Side-chain edits in a minibinder against an Eubacteriales integrase

The target surface covered by the binder is an edge built mostly from strands and loops of an integrase from Eubacteriales, with one helix contributing at its margin. Integrases are enzymes that cut and rejoin DNA.

Target sequence: MSQNVPEEFVNKNLWEMFRKRFKSHTTEASYWSDIMEFCRFCGKKAEDTEKGDADRYYAYMKERAESGKISPLTVTKKFRELHSFFKFAEEEAGHDAVYRDWFYPYLKNMEKEKGLARSIPVEDMDALLKAAADDLAAYTMLTLMYRAGLSSTEITELNGPDDLVLYGEDGYVLIPERREPCYIPPDAWAILMEYLDQREVHPSLFYNRSGRRLNTMYISRMMKKYCQKAGISQYSAEAVRNCCAFNLFSYGATPGQVAEQMGRTQQQIRRYKGVSYRGNLRRKADELVKIRIESPR

The binder is a minibinder of 75 residues, and its first loop and first helix make nearly all of the contact.

Starting binder sequence: RKFKLFFNPSSLSREELLRRFRFLFALALKIFRRQGGDFEEFERAFESLEERFEKSGKEDFSSLLSEFLDFVNRR

In silico complex, binder last:
Amino acid sequence: MSQNVPEEFVNKNLWEMFRKRFKSHTTEASYWSDIMEFCRFCGKKAEDTEKGDADRYYAYMKERAESGKISPLTVTKKFRELHSFFKFAEEEAGHDAVYRDWFYPYLKNMEKEKGLARSIPVEDMDALLKAAADDLAAYTMLTLMYRAGLSSTEITELNGPDDLVLYGEDGYVLIPERREPCYIPPDAWAILMEYLDQREVHPSLFYNRSGRRLNTMYISRMMKKYCQKAGISQYSAEAVRNCCAFNLFSYGATPGQVAEQMGRTQQQIRRYKGVSYRGNLRRKADELVKIRIESPR
Amino acid sequence: RKFKLFFNPSSLSREELLRRFRFLFALALKIFRRQGGDFEEFERAFESLEERFEKSGKEDFSSLLSEFLDFVNRR
């Protein structure tokens, strides 16, 4: 029995309901085109697609990105659109649904993997820090990402000084989403203390000109600003954070030590593979990593 | 090597105090183990104190936090 190519890949009533969310014809056309591309790749109606179809499509799109035919960001955009549509279709059909959102796991993984593929060379990191030297708040945020492995989200959510703790000479920050306080190396701690001394009293550690807590978009714009000022390639905050993990592995930290410092599971740090493991379970990360940064002042 | 805290216990909710207490306990235990000691007795004492913190009202936390800090500082 030969298989026939479907005349209609997407149910018209379902599409009409889904498209009502769009204010822009351009955005609507992008979704339609990308949904059609997936269905044509499968040779199936959207309702007849299976997990294996999504697996093959992901592999196909990854190969196109790796060969330079499309950007990794374009693949992410396409999968975000597919996730949005298939999730809507699944919810609209209810318990009788023949639709499944196959794309959320791939989208989730793509967003995590972007940071590991992009690290920052030491010379570019030095240039970035130099470019930010006159902005003590930005310099401190870069330092926390680079030396302590805090994420943009974690940095925006810190309260100061309430979230800080010293144990002897060793500084830590309390982060609600982590199991343990985050160790802050002495060079980074000194910079943090200088920032606290010079900033205004405020419940949030970092805040904008309006006196409101920062969001991650602020940090994204900060990265754009200072990469441009430094005359280097554009890097994300996640790339700065990834340098913390790479530096730890380069100096012989165990996967467990890196996972602890970064606030990640050991599964999440496997993408840093390729460095020698020479663990010393009795030493802190600062005793392993030789990289230090200087106060901007 | 002893804790220095930057927060005021009276200004925090009970849930926030308990969360911070659990973090401080976890940190203290980790540091003591890294020093190469066998801290089973110390660990049991921490667990007992944690249970008391979990069952306490907010008004008791300042006293219990002081007891925790004294216990850690003696070590």

The target surface has three characters. Strand residues L164, V165, L166, Y167 and Y172 offer mostly greasy and aromatic contacts. The loop residues L174, I175, P176 and P181 add a second nonpolar patch. Acidic residues, D162, D163, D170, E180 and E260, are scattered around both. In the starting model, binder loop residues 1 to 7 ran along the strand, with K2 and K4 pairing backbone to backbone with target G168 and L166. Binder F3, L5 and F6 packed against the strand's side chains. From the binder's first helix, R19, R20, F23, L24, L27, K30, I31 and R34 faced the target. Structures and outcomes alike were computed, not measured, so every verdict below on an edit is a prediction.

The first round made the edit A26→Q, in the middle of the binder's first helix. It was predicted to be harmless, neither better nor worse than the parent, which stayed unchanged. A26 had no steady contact with the target, and neither did the glutamine that replaced it. Binder R34 picked up packing against target R282, but this brought no predicted gain.

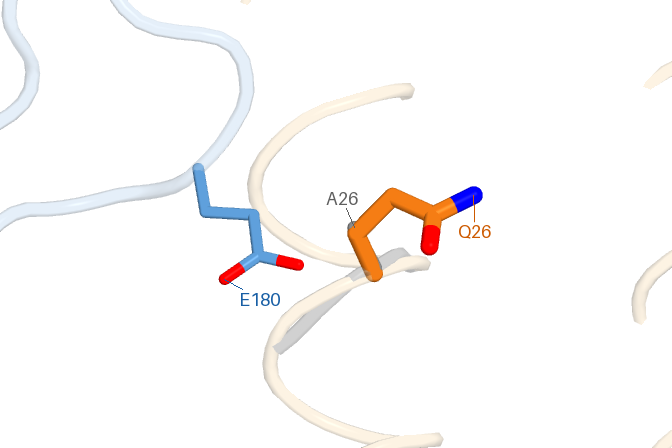
Binder edit A26→Q, with the old side chain in gray, the new one in orange and target residue E180 in blue. Dashes in these pictures mark polar contacts in a single prediction; the description keeps to bonds found in a majority of the models.

The next round made the edit K4→A in the binder's first loop. It was inferior by the score, and the parent was kept. K4 had paired with target L166 through its backbone and laid its side chain against the same residue. With alanine, the model no longer placed the binder reliably, so the new contacts cannot be read. A likely reason is that alanine is too short to replace the lysine chain's cover over L166.

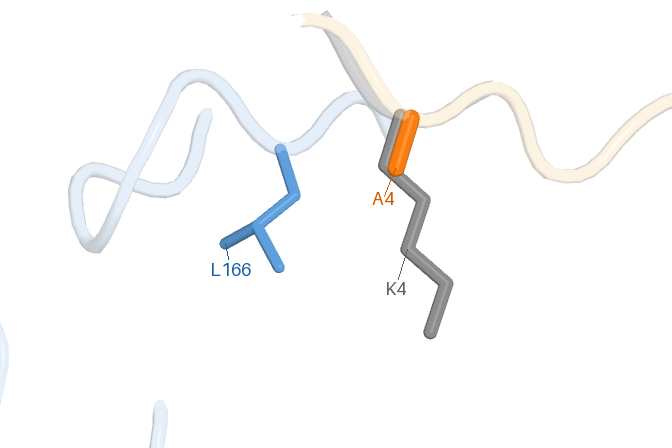
Binder edit K4→A beside target residue L166.

Two edits came together in the third round: F7→Y at the end of the binder's first loop and L24→F in its first helix. The pair was predicted to impair binding, and the parent stayed. F7 had packed on target D162 and L24 on target V165. Neither new side chain had a dependable placement. The extra bulk of phenylalanine at 24 or the added hydroxyl at 7 may have been unwelcome, but the round does not separate them.

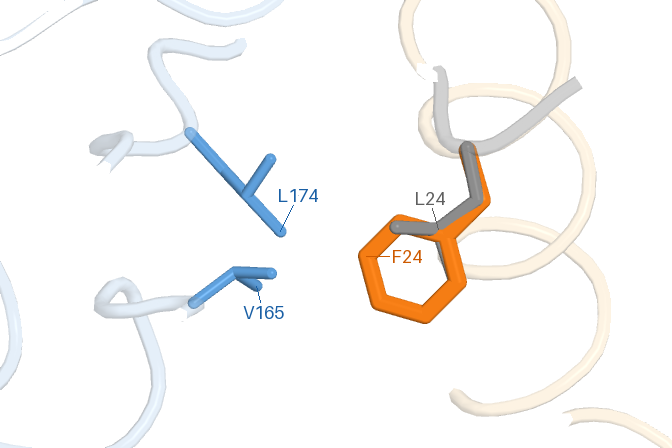
Binder edit L24→F near target residues V165 and L174.

Round four paired R19→K with R22→G, both in the binder's first helix. Together they were predicted to be harmful, and neither was carried forward. R19 had packed on target P176, while R22 had no steady contact with the target. The altered design gave no trustworthy arrangement at either position. Lysine keeps the positive charge of arginine, whereas glycine tends to loosen a helix, so R22→G may have contributed without touching the target. That remains a guess, since the two edits were not tested apart.

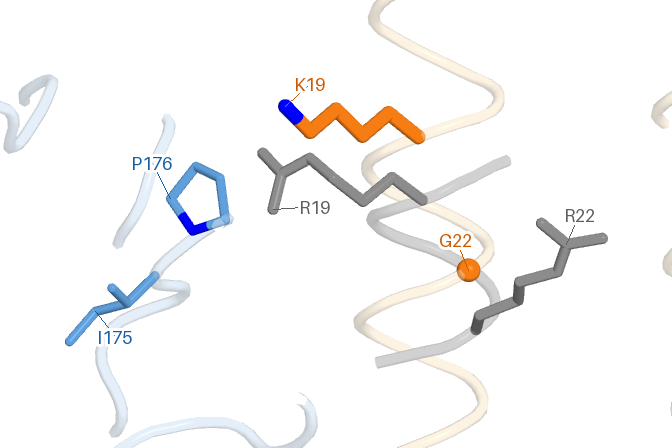
Binder edits R19→K and R22→G, with target residues I175 and P176.

The fifth round replaced a charged residue with an aromatic one, R20→Y, in the same helix. The edit was predicted to diminish binding, and the parent was retained. R20 had been doing several jobs: its side chain hydrogen-bonded to the backbone of target D162, formed a salt bridge with target D163 and packed on target L174. The tyrosine version had no reliable modelled position. Tyrosine is uncharged and cannot restore the salt bridge, which probably explains at least part of the loss.

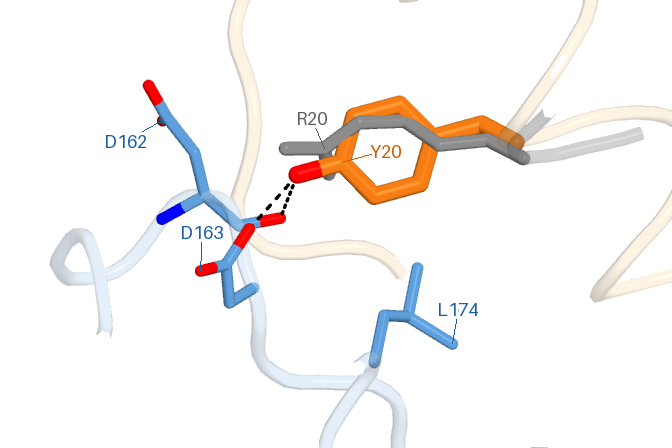
Binder edit R20→Y with target residues D162, D163 and L174.

In round six the edit was L27→I, at the center of the helix's contact with the target. It was predicted to improve binding and became part of the new parent. L27 had packed on target Y172 and P181; I27 kept both and added target Y167. Nearby, binder K2 also came to rest on Y167, and binder F23 gained contact with target E180. Leucine and isoleucine are equally greasy and similar in size, so the gain probably reflects the different shape of the side chain.

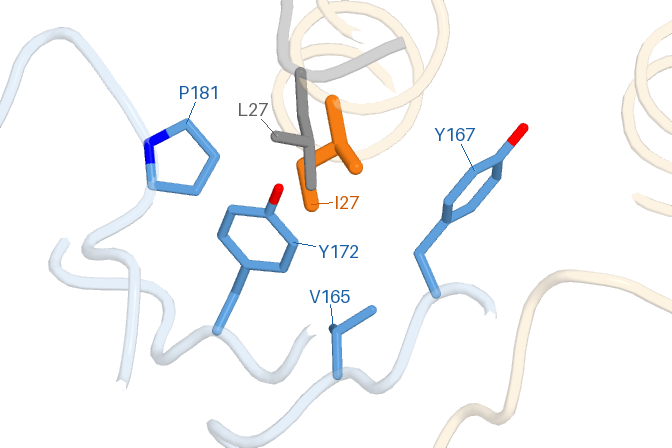
Binder edit L27→I among target residues V165, Y167, Y172 and P181.

The seventh round made the edit I31→H, one helical turn further along. The new design was superior by the score and took over as the parent. I31 had only packed on target Y167. H31 kept that contact, added packing on target D170, and formed hydrogen bonds with D170 and Y172. Isoleucine's side chain cannot hydrogen-bond, so a polar aromatic ring plausibly suits this mixed aromatic and acidic spot better.

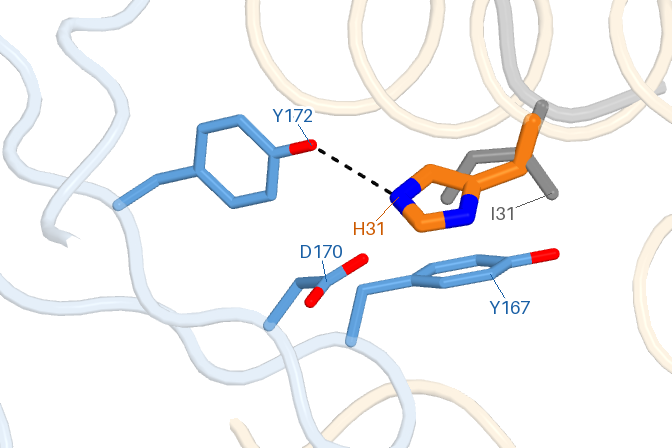
Binder edit I31→H with target residues Y167, D170 and Y172.

Round eight combined F23→L with A26→Q, again on the binder's first helix. The pair was predicted to be helpful, and both edits entered the parent. F23 had packed on target L174, I175, P176, E180 and P181. L23 gave up I175 and P176, kept the other three and gained R179. A26, by now touching target P181, became a glutamine that packed on E180 and P181 and whose side chain hydrogen-bonded to the backbone of target R179. Binder R19 also gained a side-chain hydrogen bond to the backbone of target I175. The added polar contacts may account for the improvement, but the credit cannot be divided between the two edits. A26→Q alone had been neutral in the starting design, where the surrounding residues were different.

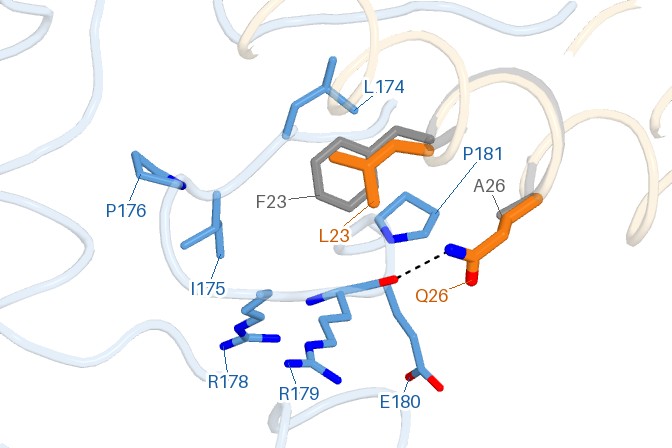
Binder edits F23→L and A26→Q, with target residues L174, I175, P176, R178, R179, E180 and P181.

Round nine changed the binder's final residue, R75→Q. Predicted binding was essentially unaffected, and the parent stayed as it was. Neither the arginine nor the glutamine had a steady contact with the target, so removing a positive charge here apparently cost nothing.

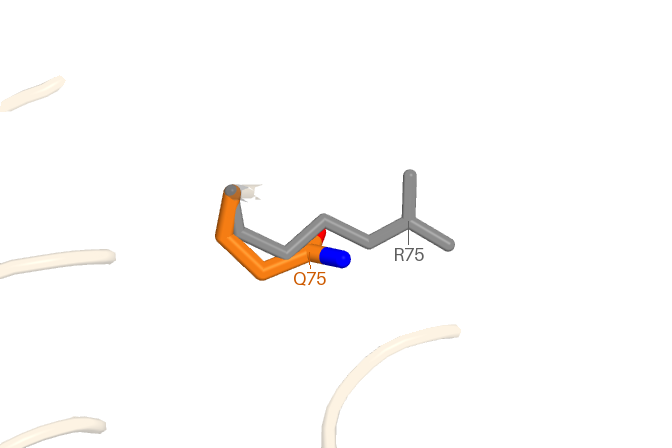
Binder edit R75→Q, with no target residue close enough to be drawn.

The tenth round shortened an aromatic residue in the binder's first loop, F6→V. It was predicted to be severely harmful, and the parent was kept. F6 had packed on target P161, L164 and V165; V6 retained only marginal contact with L164. The damage spread: binder L5 lost target V165, R19 lost its hydrogen bond to the backbone of I175, and L23 lost R179. Valine is probably too small to fill the space that the phenylalanine ring occupied.

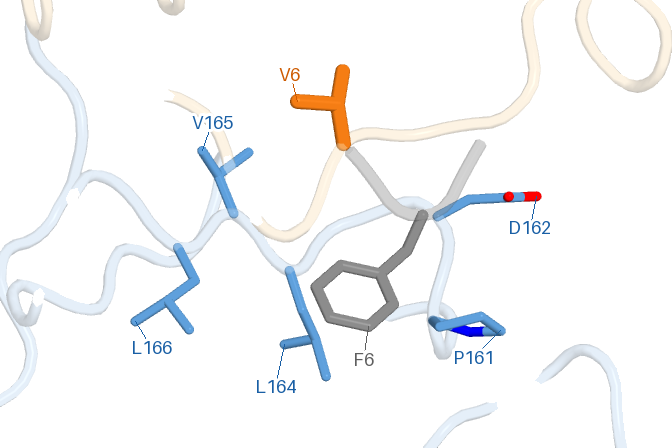
Binder edit F6→V with target residues P161, D162, L164, V165 and L166.

Round eleven joined F3→M in the loop with L23→F in the helix, the latter restoring the original residue at 23. The combination was inferior by the score, and the parent did not change. M3 still packed on target V165 and Y167, as F3 had. F23 exchanged target R179 for I175, P176 and R178 while keeping L174, E180 and P181, and binder I27 gained V165. Against this, K2 lost Y167, K4 lost its packing on L166, and R19 lost its hydrogen bond to I175. More contact at position 23 evidently did not ensure a better prediction, and the two edits cannot be judged separately.

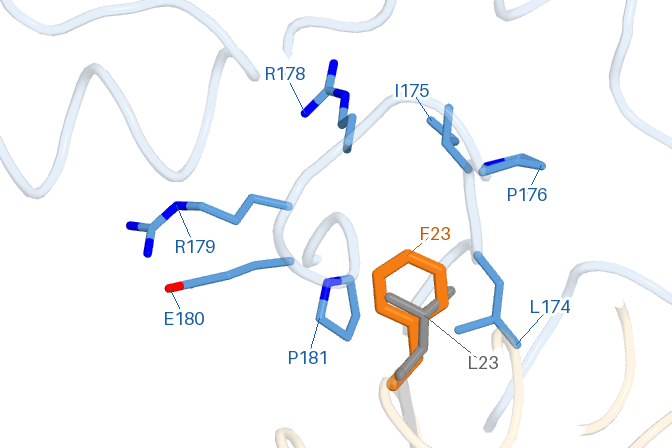
Binder edit L23→F among target residues L174, I175, P176, R178, R179, E180 and P181.

The twelfth round made the edit R34→Q, toward the far end of the helix's contact region. It was predicted to be neutral, so the parent stood. R34 sat near target K284, a residue of like charge, and Q34 had no steady contact. Removing that repulsion might have been expected to help, but the prediction showed no benefit, and the contacts do not explain why.

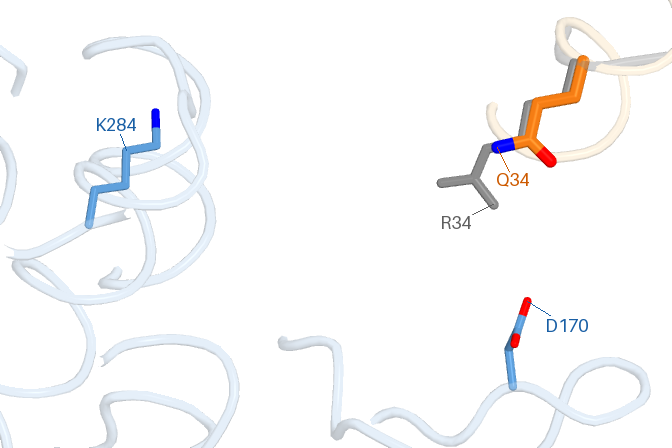
Binder edit R34→Q with target residues D170 and K284.

In round thirteen the edit was K2→S, near the start of the binder's first loop. This was predicted to impair binding, and K2 was retained. K2 had packed on target Y167 while pairing through its backbone with target G168. S2 preserved the backbone pairing but lost the packing, even though neighboring R1 moved onto Y167. Serine's short side chain probably cannot replace the long lysine chain against the tyrosine.

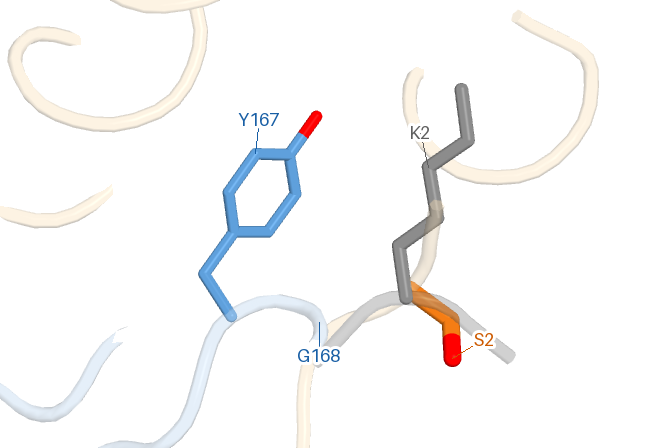
Binder edit K2→S with target residues Y167 and G168.

Round fourteen revisited position 27 with I27→Y. Predicted binding fell sharply, and the parent was left unchanged. I27 had packed on target Y167, Y172 and P181, whereas the tyrosine version had no dependable placement. A large ring with a polar hydroxyl probably does not fit where two compact, greasy side chains, leucine and isoleucine, had been accommodated.

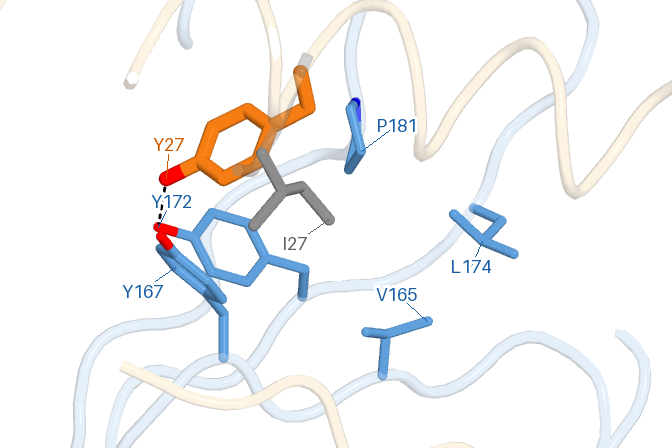
Binder edit I27→Y with target residues V165, Y167, Y172, L174 and P181.

The best design overall was therefore the parent formed in round eight, carrying F23→L, A26→Q, L27→I and I31→H. It was predicted to be far superior to the starting binder.

Final binder sequence: RKFKLFFNPSSLSREELLRRFRLLFQIALKHFRRQGGDFEEFERAFESLEERFEKSGKEDFSSLLSEFLDFVNRR

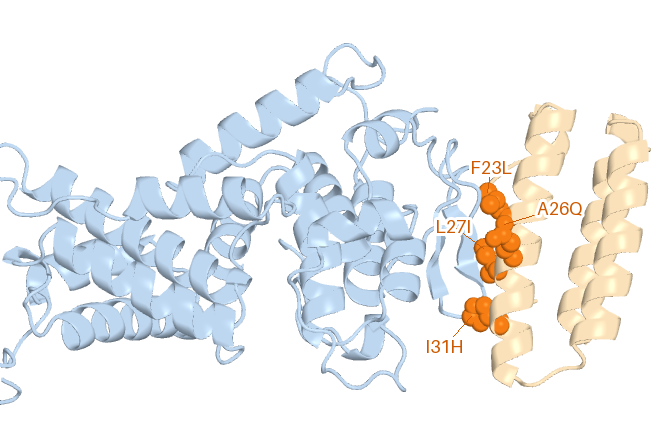
The whole final complex, with the target in pale blue, the binder in pale orange and the side chains that differ from the start as orange spheres.

The predictions favor a binder that meets this target with two surfaces. In the first loop, K2 and K4 should keep their long side chains over target Y167 and L166, since shorter replacements were unfavorable at both positions. Position 6 needs a large aromatic side chain for P161, L164 and V165; valine was much too small. On the first helix, position 20 favors arginine opposite D162 and D163, and losing its charge looks costly. Position 27 calls for a compact, greasy residue, with isoleucine preferred to leucine and tyrosine to be avoided. Position 31 favors histidine, which can both stack and hydrogen-bond near Y167, D170 and Y172. Leucine at 23 with glutamine at 26 is a promising pairing beside R179, E180 and P181, though their separate contributions remain unsettled. The combined edits at 3, 7, 19, 22 and 24 support only caution about change, not a rule for any one of them. Positions 34 and 75 tolerated the loss of a positive charge, which makes them the freer places to vary.